# Mutations in a nanobody designed against a NadR/Ttd14 AAA domain-containing protein

The target was a NadR/Ttd14 AAA domain-containing protein from Flavobacteriaceae.

Target sequence: MHNLPKKYVITGAPGTGKTTLINLLKDTIPCMDEVSRRVIINEQENNSNGMPWEDINRFTELVFKLTSKELLNISTQICDRSLLDLEAYLTVANKPTPKYLQEFPYKEVYHKKVFFAPTWFDIYCKDAQRLQEFEYCLTLEKALLAQYIKKGFEIIMLPKTSASIRKKLILETIV

Starting nanobody, numbered sequentially along the chain: DVQLQASGGGSVQAGGSLRLSCVASQNTSDFMLSGWYRQVPGSQRERVALILGESASYAGSVEGRFTISRDNAKNSIYLQMNNLKPEDSAVYYCRAYLRSNYWGQGTQVTVSS

Co-folded model of the target and the binder:
Amino acid sequence: MHNLPKKYVITGAPGTGKTTLINLLKDTIPCMDEVSRRVIINEQENNSNGMPWEDINRFTELVFKLTSKELLNISTQICDRSLLDLEAYLTVANKPTPKYLQEFPYKEVYHKKVFFAPTWFDIYCKDAQRLQEFEYCLTLEKALLAQYIKKGFEIIMLPKTSASIRKKLILETIV
Amino acid sequence: DVQLQASGGGSVQAGGSLRLSCVASQNTSDFMLSGWYRQVPGSQRERVALILGESASYAGSVEGRFTISRDNAKNSIYLQMNNLKPEDSAVYYCRAYLRSNYWGQGTQVTVSS
């Protein structure tokens, strides 16, 4: 039986260059995509209400179920976000954390080192109408950091630079 | 609710073997995570061996000596402990995660010199 390696997490608020970075990493190392968009699309196509703006509790449970299943893939080495991000989303939405997240074995599944893509004004906000969106991303960034620190993870802040340089740093860290 | 019943502990001389059993009240194939932890009085409970999906992992101190296995037909999780050492003496607890954590009551393992 193969020894199960813990999976590294890359997380951060939206608009931090994380998607570009994950796509570059996929050329080199097995990555697991976040499932939130797929859940939203499936719920909309089925005329269901499991979108975070309609029923965040249903959305959270659907993301949990799908992510939990995909986490069993032994080949995956890097995750685009973790289930702990769901706790941050609930905190920002002023909703309680369900027991299945509170008791989830995060430290048994995820590597202790977490790569964090910081909110970056130049990359995110190009006009004044996006200032409110930027402030939301700062709020989410704080909630994400708080959750990972609370659970005892070691945060590695990614530099505000190109995806290629970020990829090199990540690969050198996980070796 | 899931009920876990641990058994198989006892006293053995160093170099000996024991097999721990954990019987679950429902199908063990449903558990995302299951495994064994151990605790000596005054210390934190520590991971010994886990099954996540179809893969196992071990604490470095027991790797090569202990083997975790699962028999879904018997709803049971086992820990085969070989070449036991006095430092393996502890209360051993089985754990299962299925949307919640469930713990067995523990079984004492005592390894004498």

All structures and effects described here were predicted by computer, and none was confirmed by experiment.

## The CDR loops and the target's N-terminus

Round 1 introduced L52→K/S100→P, and predicted affinity decreased. In CDR2, L52 had rested against target L4 and L72; the lysine left L72 and hydrogen-bonded to the backbone of target L4 and E108. The CDR3 proline met target E61, F64, K65 and Y100, but the nanobody shifted, and its M32 lost target S68, L71 and F104. That lost packing may have outweighed the new contacts.

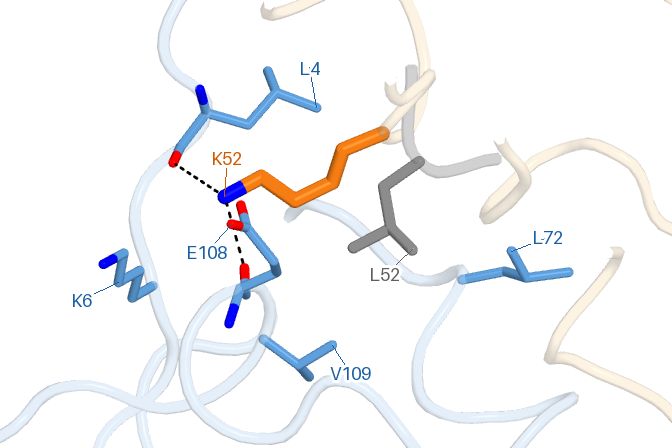
L52→K near target L4, L72 and E108, with the old side chain in gray, the new one in orange and target residues in blue. In every panel, a dashed line is a polar contact in that particular model; the text goes by what most predictions agree on, which may be fewer bonds.

Round 2 tested Y97→I on the starting design, and predicted affinity was far lower. The CDR3 tyrosine had lain against target F64, E103, F104 and P105 and hydrogen-bonded to the backbone of target Y100. The variant could not be placed reliably, plausibly because isoleucine offers neither a broad ring nor a hydroxyl.

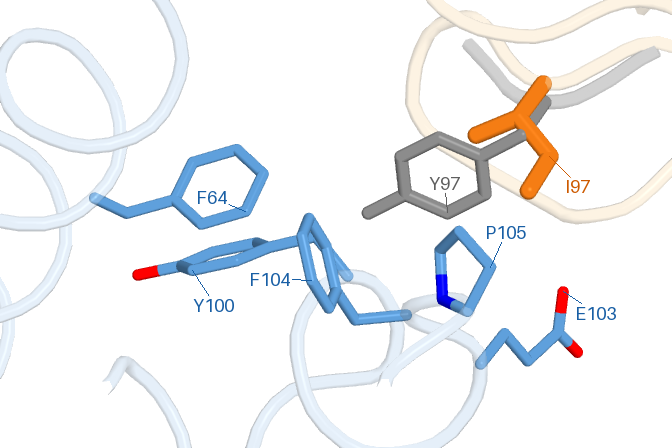
Y97→I, laid onto the earlier pose, among target F64, Y100, F104 and P105.

In round 3, A56→V was predicted to strengthen binding, and the variant became the current lead. The CDR2 alanine had touched target M1 and formed a backbone hydrogen bond with target L4. With valine, the M1 contact dropped away, but backbone pairing extended to target H2. Beta-branched residues favor an extended chain, which may have helped CDR2 align with the target's N-terminus.

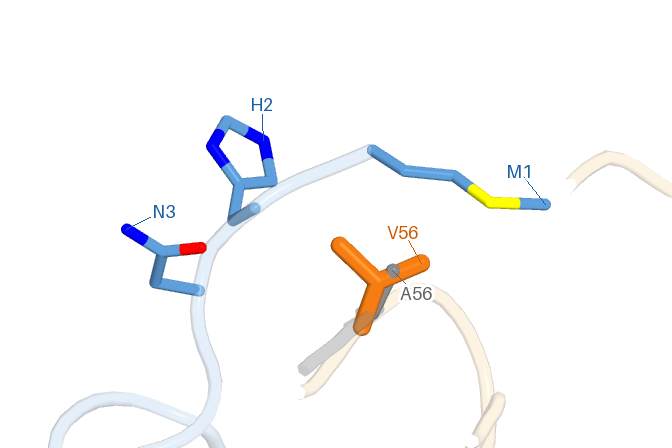
A56→V beside target M1, H2 and N3.

Round 4 applied L33→T/L52→I to the current lead, and predicted binding was greatly reduced. In CDR1, L33 had contacted target P105 and E108, whereas threonine reached only P105. Isoleucine at 52 traded leucine's nonpolar partners, target L4, L72 and V109, for E108, and binder R95 lost its salt bridge to that glutamate. Either mutation could have been responsible.

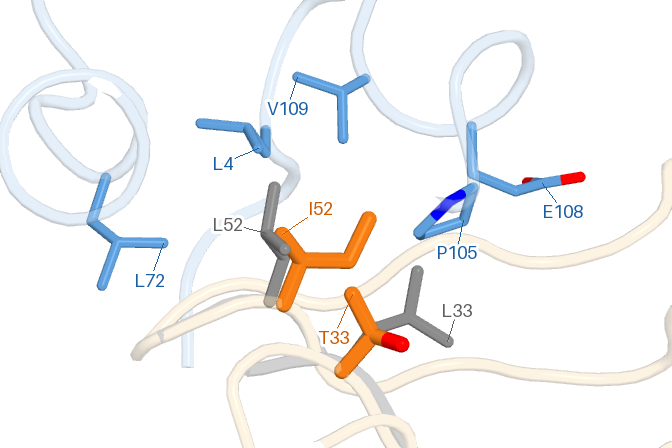
L33→T/L52→I with target L4, L72, P105, E108 and V109.

The round 5 pair, L52→W/V56→T, underperformed the current lead in silico by a wide margin. Tryptophan retained target L4, L72 and V109, while threonine kept the backbone bond to target L4 but lost the one to H2. Threonine is also beta-branched, so branching alone seemed unable to secure the pairing. Its polarity or the tryptophan's bulk may have disturbed CDR2.

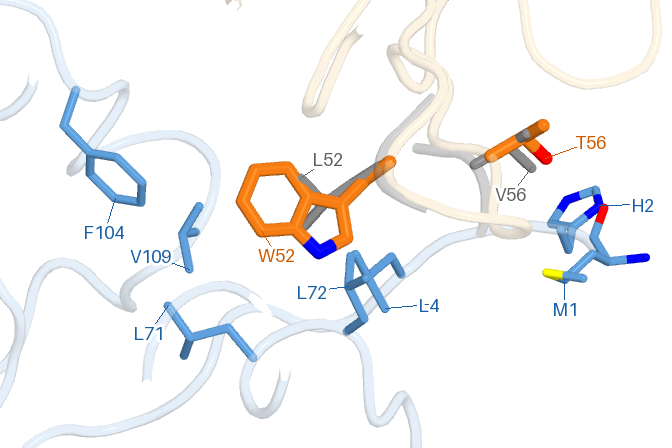
L52→W/V56→T with target H2, L4, L72 and V109.

## CDR3 and CDR1 along target residues 100 to 108

Round 6 made Y97→F, and predicted affinity decreased sharply. Phenylalanine preserved the packing against target E103, F104 and P105 and also touched F64, but it could not hydrogen-bond to the backbone of target Y100. Binder R99 also came close to the like-charged target K65. Because the mutation removed only the hydroxyl, that group appeared important, perhaps for holding CDR3 in position.

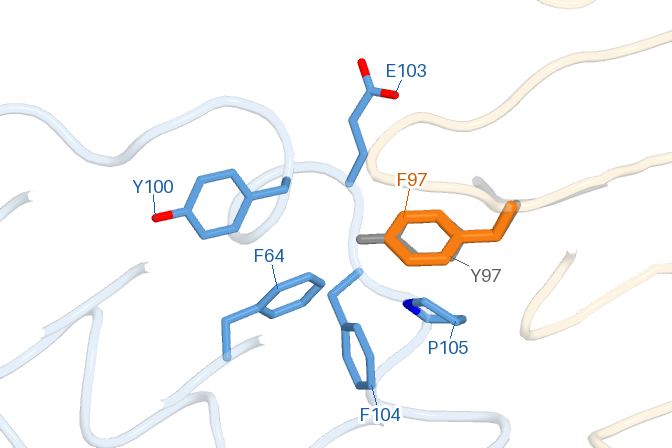
Y97→F among target F64, Y100, E103, F104 and P105.

With L33→N in round 7, predicted affinity was much lower. The leucine had covered target P105 and E108, and no dependable binding mode emerged for the variant. A small polar amide probably made a poor partner for the proline ring and the aliphatic part of the glutamate.

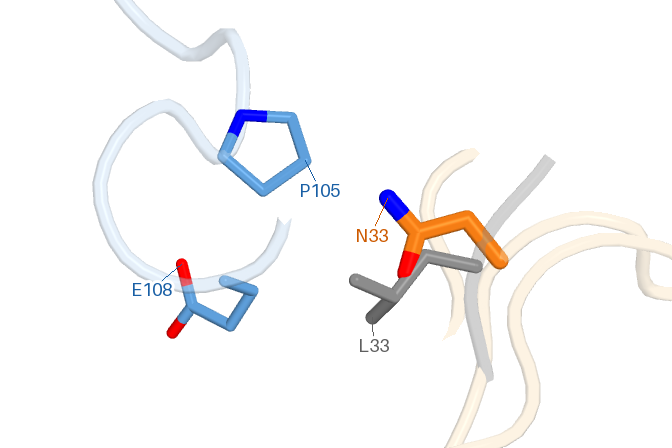
L33→N, laid onto the earlier pose, next to target P105 and E108.

Round 8 brought N101→S, which was predicted to weaken binding substantially. The CDR3 asparagine had engaged target E103 reciprocally: its backbone bonded to the glutamate, and its side chain bonded to the glutamate's backbone. Serine kept only the former interaction, presumably because it was too short for the latter.

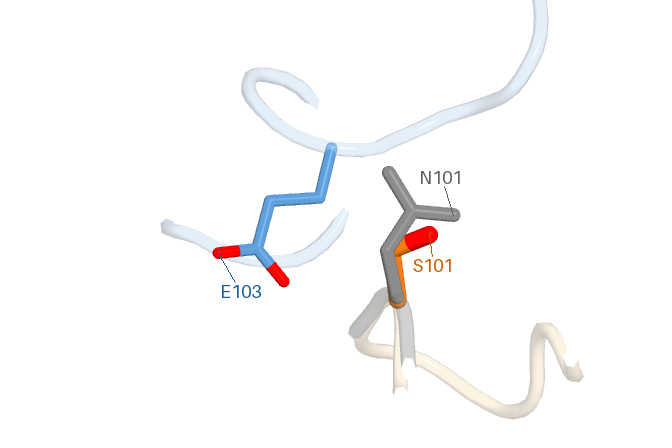
N101→S beside target E103.

Round 9 tried N101→V, and predicted binding was again strongly reduced. Valine kept its backbone bond to target E103 and leaned against that residue, but its side chain cannot form hydrogen bonds. Serine and valine thus lost the same bond, and added packing apparently did not replace it.

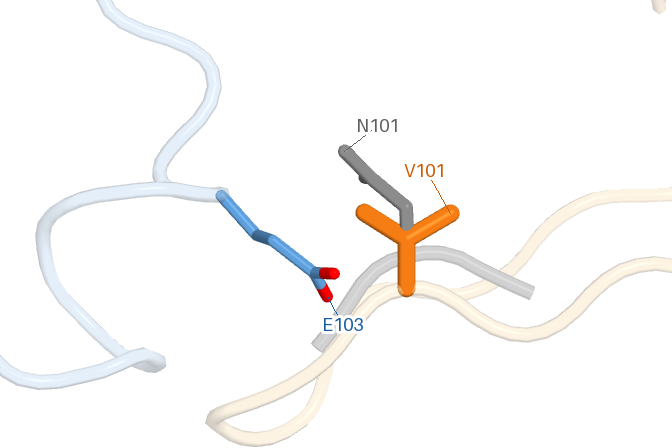
N101→V beside target E103.

## CDR2 and binder positions 100 and 101

In round 10, S55→Y lowered predicted affinity. The CDR2 serine had contacted target L4, and tyrosine spread further, onto target H2 and I74, while binder N101 gained packing against target E103. These added contacts did not explain the decline.

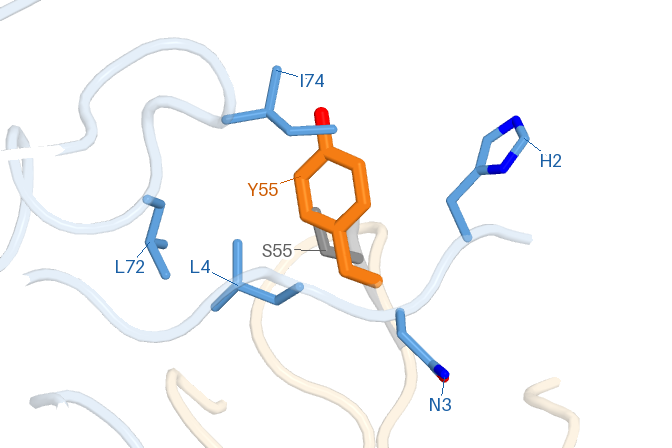
S55→Y near target H2, L4 and I74.

Round 11 combined I51→T/N101→D, and predicted affinity fell far below that of the current lead. I51 in CDR2 had made no consistent target contact, and the variant's position on the target was uncertain. Aspartate resembles asparagine in shape but lacks its hydrogen-bond donor and would bring a negative charge near target E103. That was a plausible cause, although I51→T could have affected CDR2's shape.

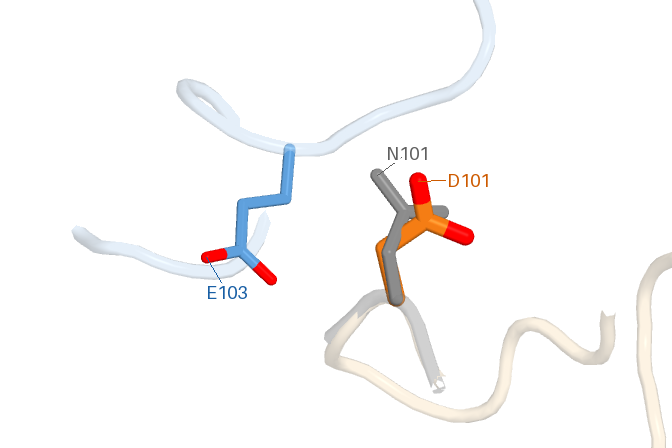
N101→D, laid onto the earlier pose, beside target E103.

Round 12 used I51→T/N101→E, and the decrease in predicted affinity was again large. No reliable complex was obtained. Like aspartate, glutamate cannot donate a side-chain hydrogen bond to the backbone of target E103 and might repel its carboxylate. Since both rounds included I51→T, neither isolated the effect of charge.

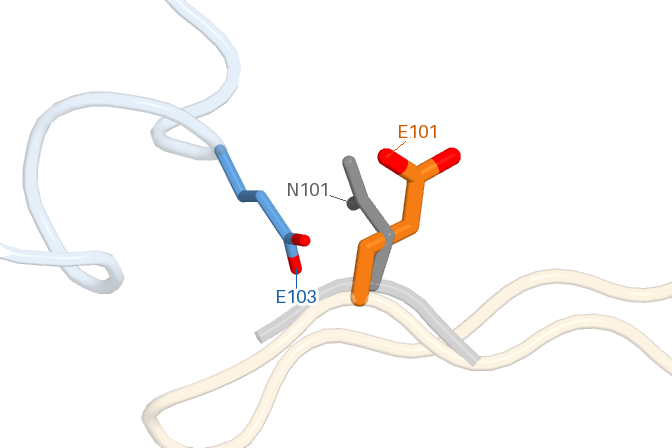
N101→E, laid onto the earlier pose, beside target E103.

L52→H, in round 13, was predicted to weaken binding greatly. Leucine had sat among target L4, L72 and V109, whereas the histidine variant found no well-defined placement. This single mutation suggested that a polar ring was a poor match for the aliphatic patch.

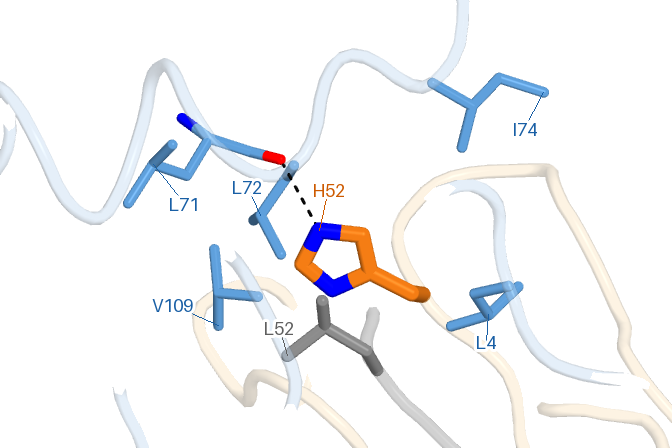
L52→H near target L4, L72 and V109.

Round 14 paired L52→Y/S100→D, which underperformed severely in silico. The modelled complex was too uncertain to assign contacts. Tyrosine may have been too large or polar for leucine's site, while aspartate added a charge where binder S100 had only grazed target K99 and E103. Their effects could not be separated.

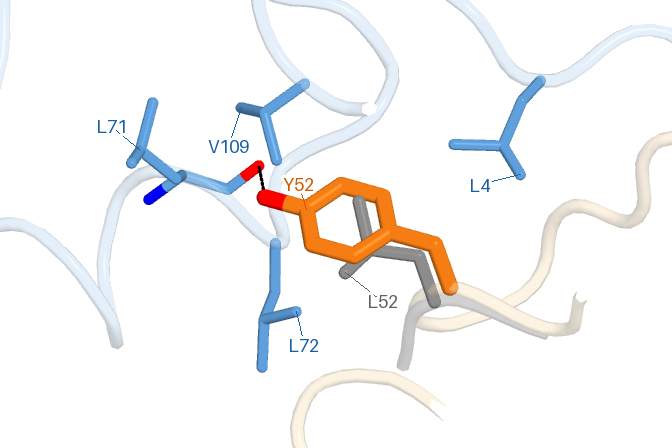
L52→Y near target L4, L71, L72 and V109.

Round 15 introduced S55→G/S100→A; predicted binding was improved, and both mutations joined V56 in the current lead. Glycine gave up serine's packing against target L4 and only brushed H2, L4 and I74. In CDR3, alanine turned a glancing contact with target K99 into steady packing. Glycine may have eased the CDR2 turn, and the methyl group may have suited the lysine's aliphatic stem, but neither mutation was tested alone.

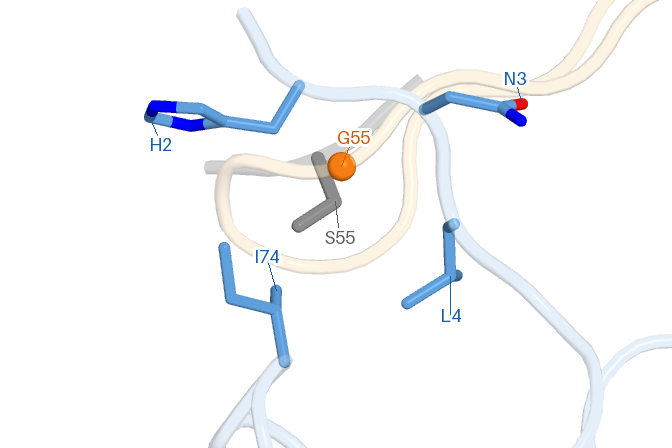
S55→G near target H2, N3, L4 and I74.

## Loop residues facing the target's helices

After M32→F/R99→G in round 16, predicted binding was essentially unchanged, and the current lead was retained. In CDR1, phenylalanine kept methionine's contacts with target S68, L71, L72 and F104 and added P105 and V109. In CDR3, glycine removed the salt bridge to target E61 and most contact with target Y100, but also the positive charge near target K65. Gains and losses may have cancelled, or both mutations may have mattered little.

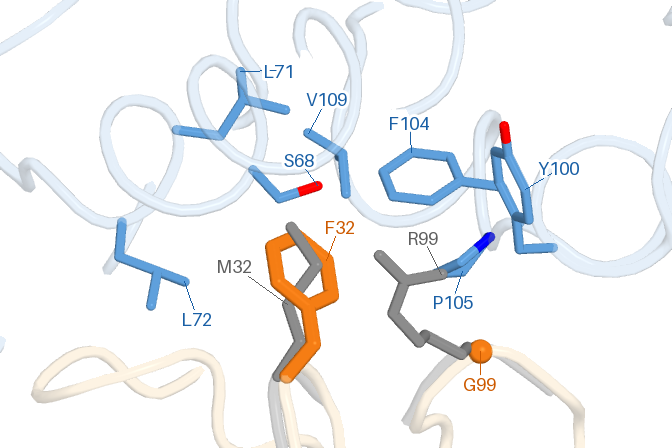
M32→F/R99→G with target L71, L72, Y100, F104 and P105.

Round 17 tested R95→Y, and predicted affinity was lower. The arginine at the base of CDR3 had formed a salt bridge with target E108, whereas tyrosine scarcely reached target P105. Binder R47 took up a bridge to E108, and binder L52 lost target V109. The substitute bridge apparently did not make up for the original arrangement.

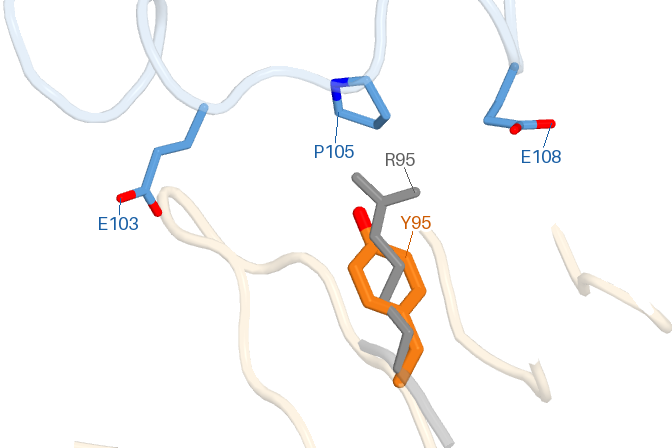
R95→Y near target E103, P105 and E108.

In round 18, G53→Q decreased predicted affinity steeply. The CDR2 glycine had only skimmed target L72, and the variant had no trustworthy binding mode. A side chain here may have crowded the target or strained a backbone shape that favors glycine.

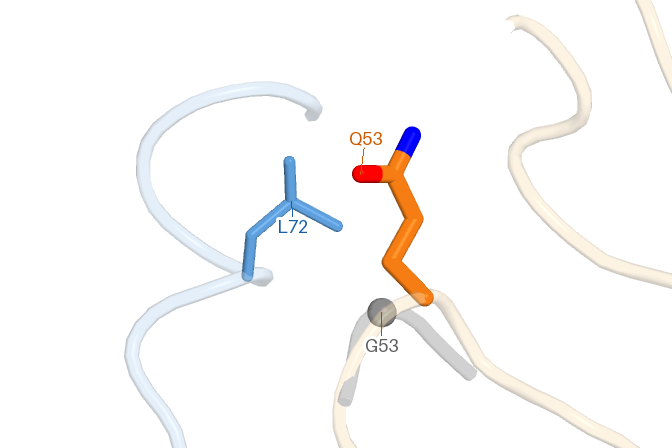
G53→Q beside target L72.

## The interface as a whole

The best design was the lead from round 15, which carried S55→G/A56→V/S100→A. Its predicted affinity was far higher than that of the starting nanobody, and its interface was modelled with confidence. Binder I51, V56 and R70 all lay against target M1, and binder E54 joined V56 in backbone pairing with target H2.

Final nanobody: DVQLQASGGGSVQAGGSLRLSCVASQNTSDFMLSGWYRQVPGSQRERVALILGEGVSYAGSVEGRFTISRDNAKNSIYLQMNNLKPEDSAVYYCRAYLRANYWGQGTQVTVSS

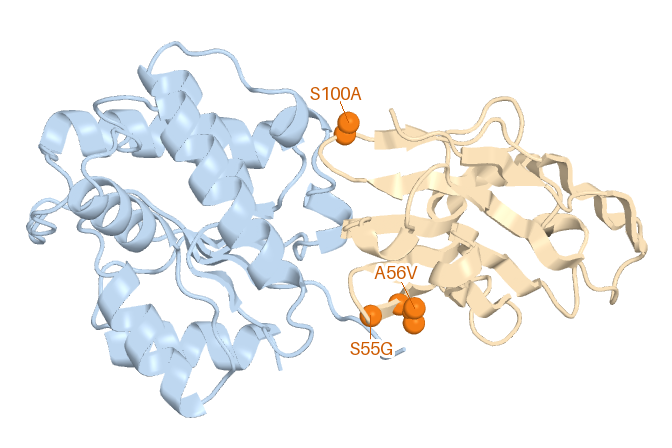
The whole final complex, with the target in pale blue, the binder in pale orange and side chains that differ from the start as orange spheres.

At the target's N-terminus, the predictions favored a CDR2 that paired backbone to backbone with H2 and L4, with valine at binder position 56. They favored leucine at 52 for the nonpolar patch around target L4 and V109, and leucine at 33 over target P105 and E108. Small residues suited the loops: glycine at 53, and glycine at 55 together with alanine at 100.

In CDR3, the predictions favored specific polar contacts: tyrosine at 97 and asparagine at 101 for hydrogen bonds to the target backbone at Y100 and E103, and arginine at 95 for the salt bridge to target E108. Binder positions 32 and 99 tolerated the one joint change tried.

The changes to avoid, by these predictions, were removing those polar groups, placing large side chains at 53 or 55, and probably putting an acid at 101. Every variant that replaced L52 also fared worse, although only histidine was tested alone. Extra packing did not by itself raise predicted affinity, and it did not compensate for a lost hydrogen bond to the target's backbone.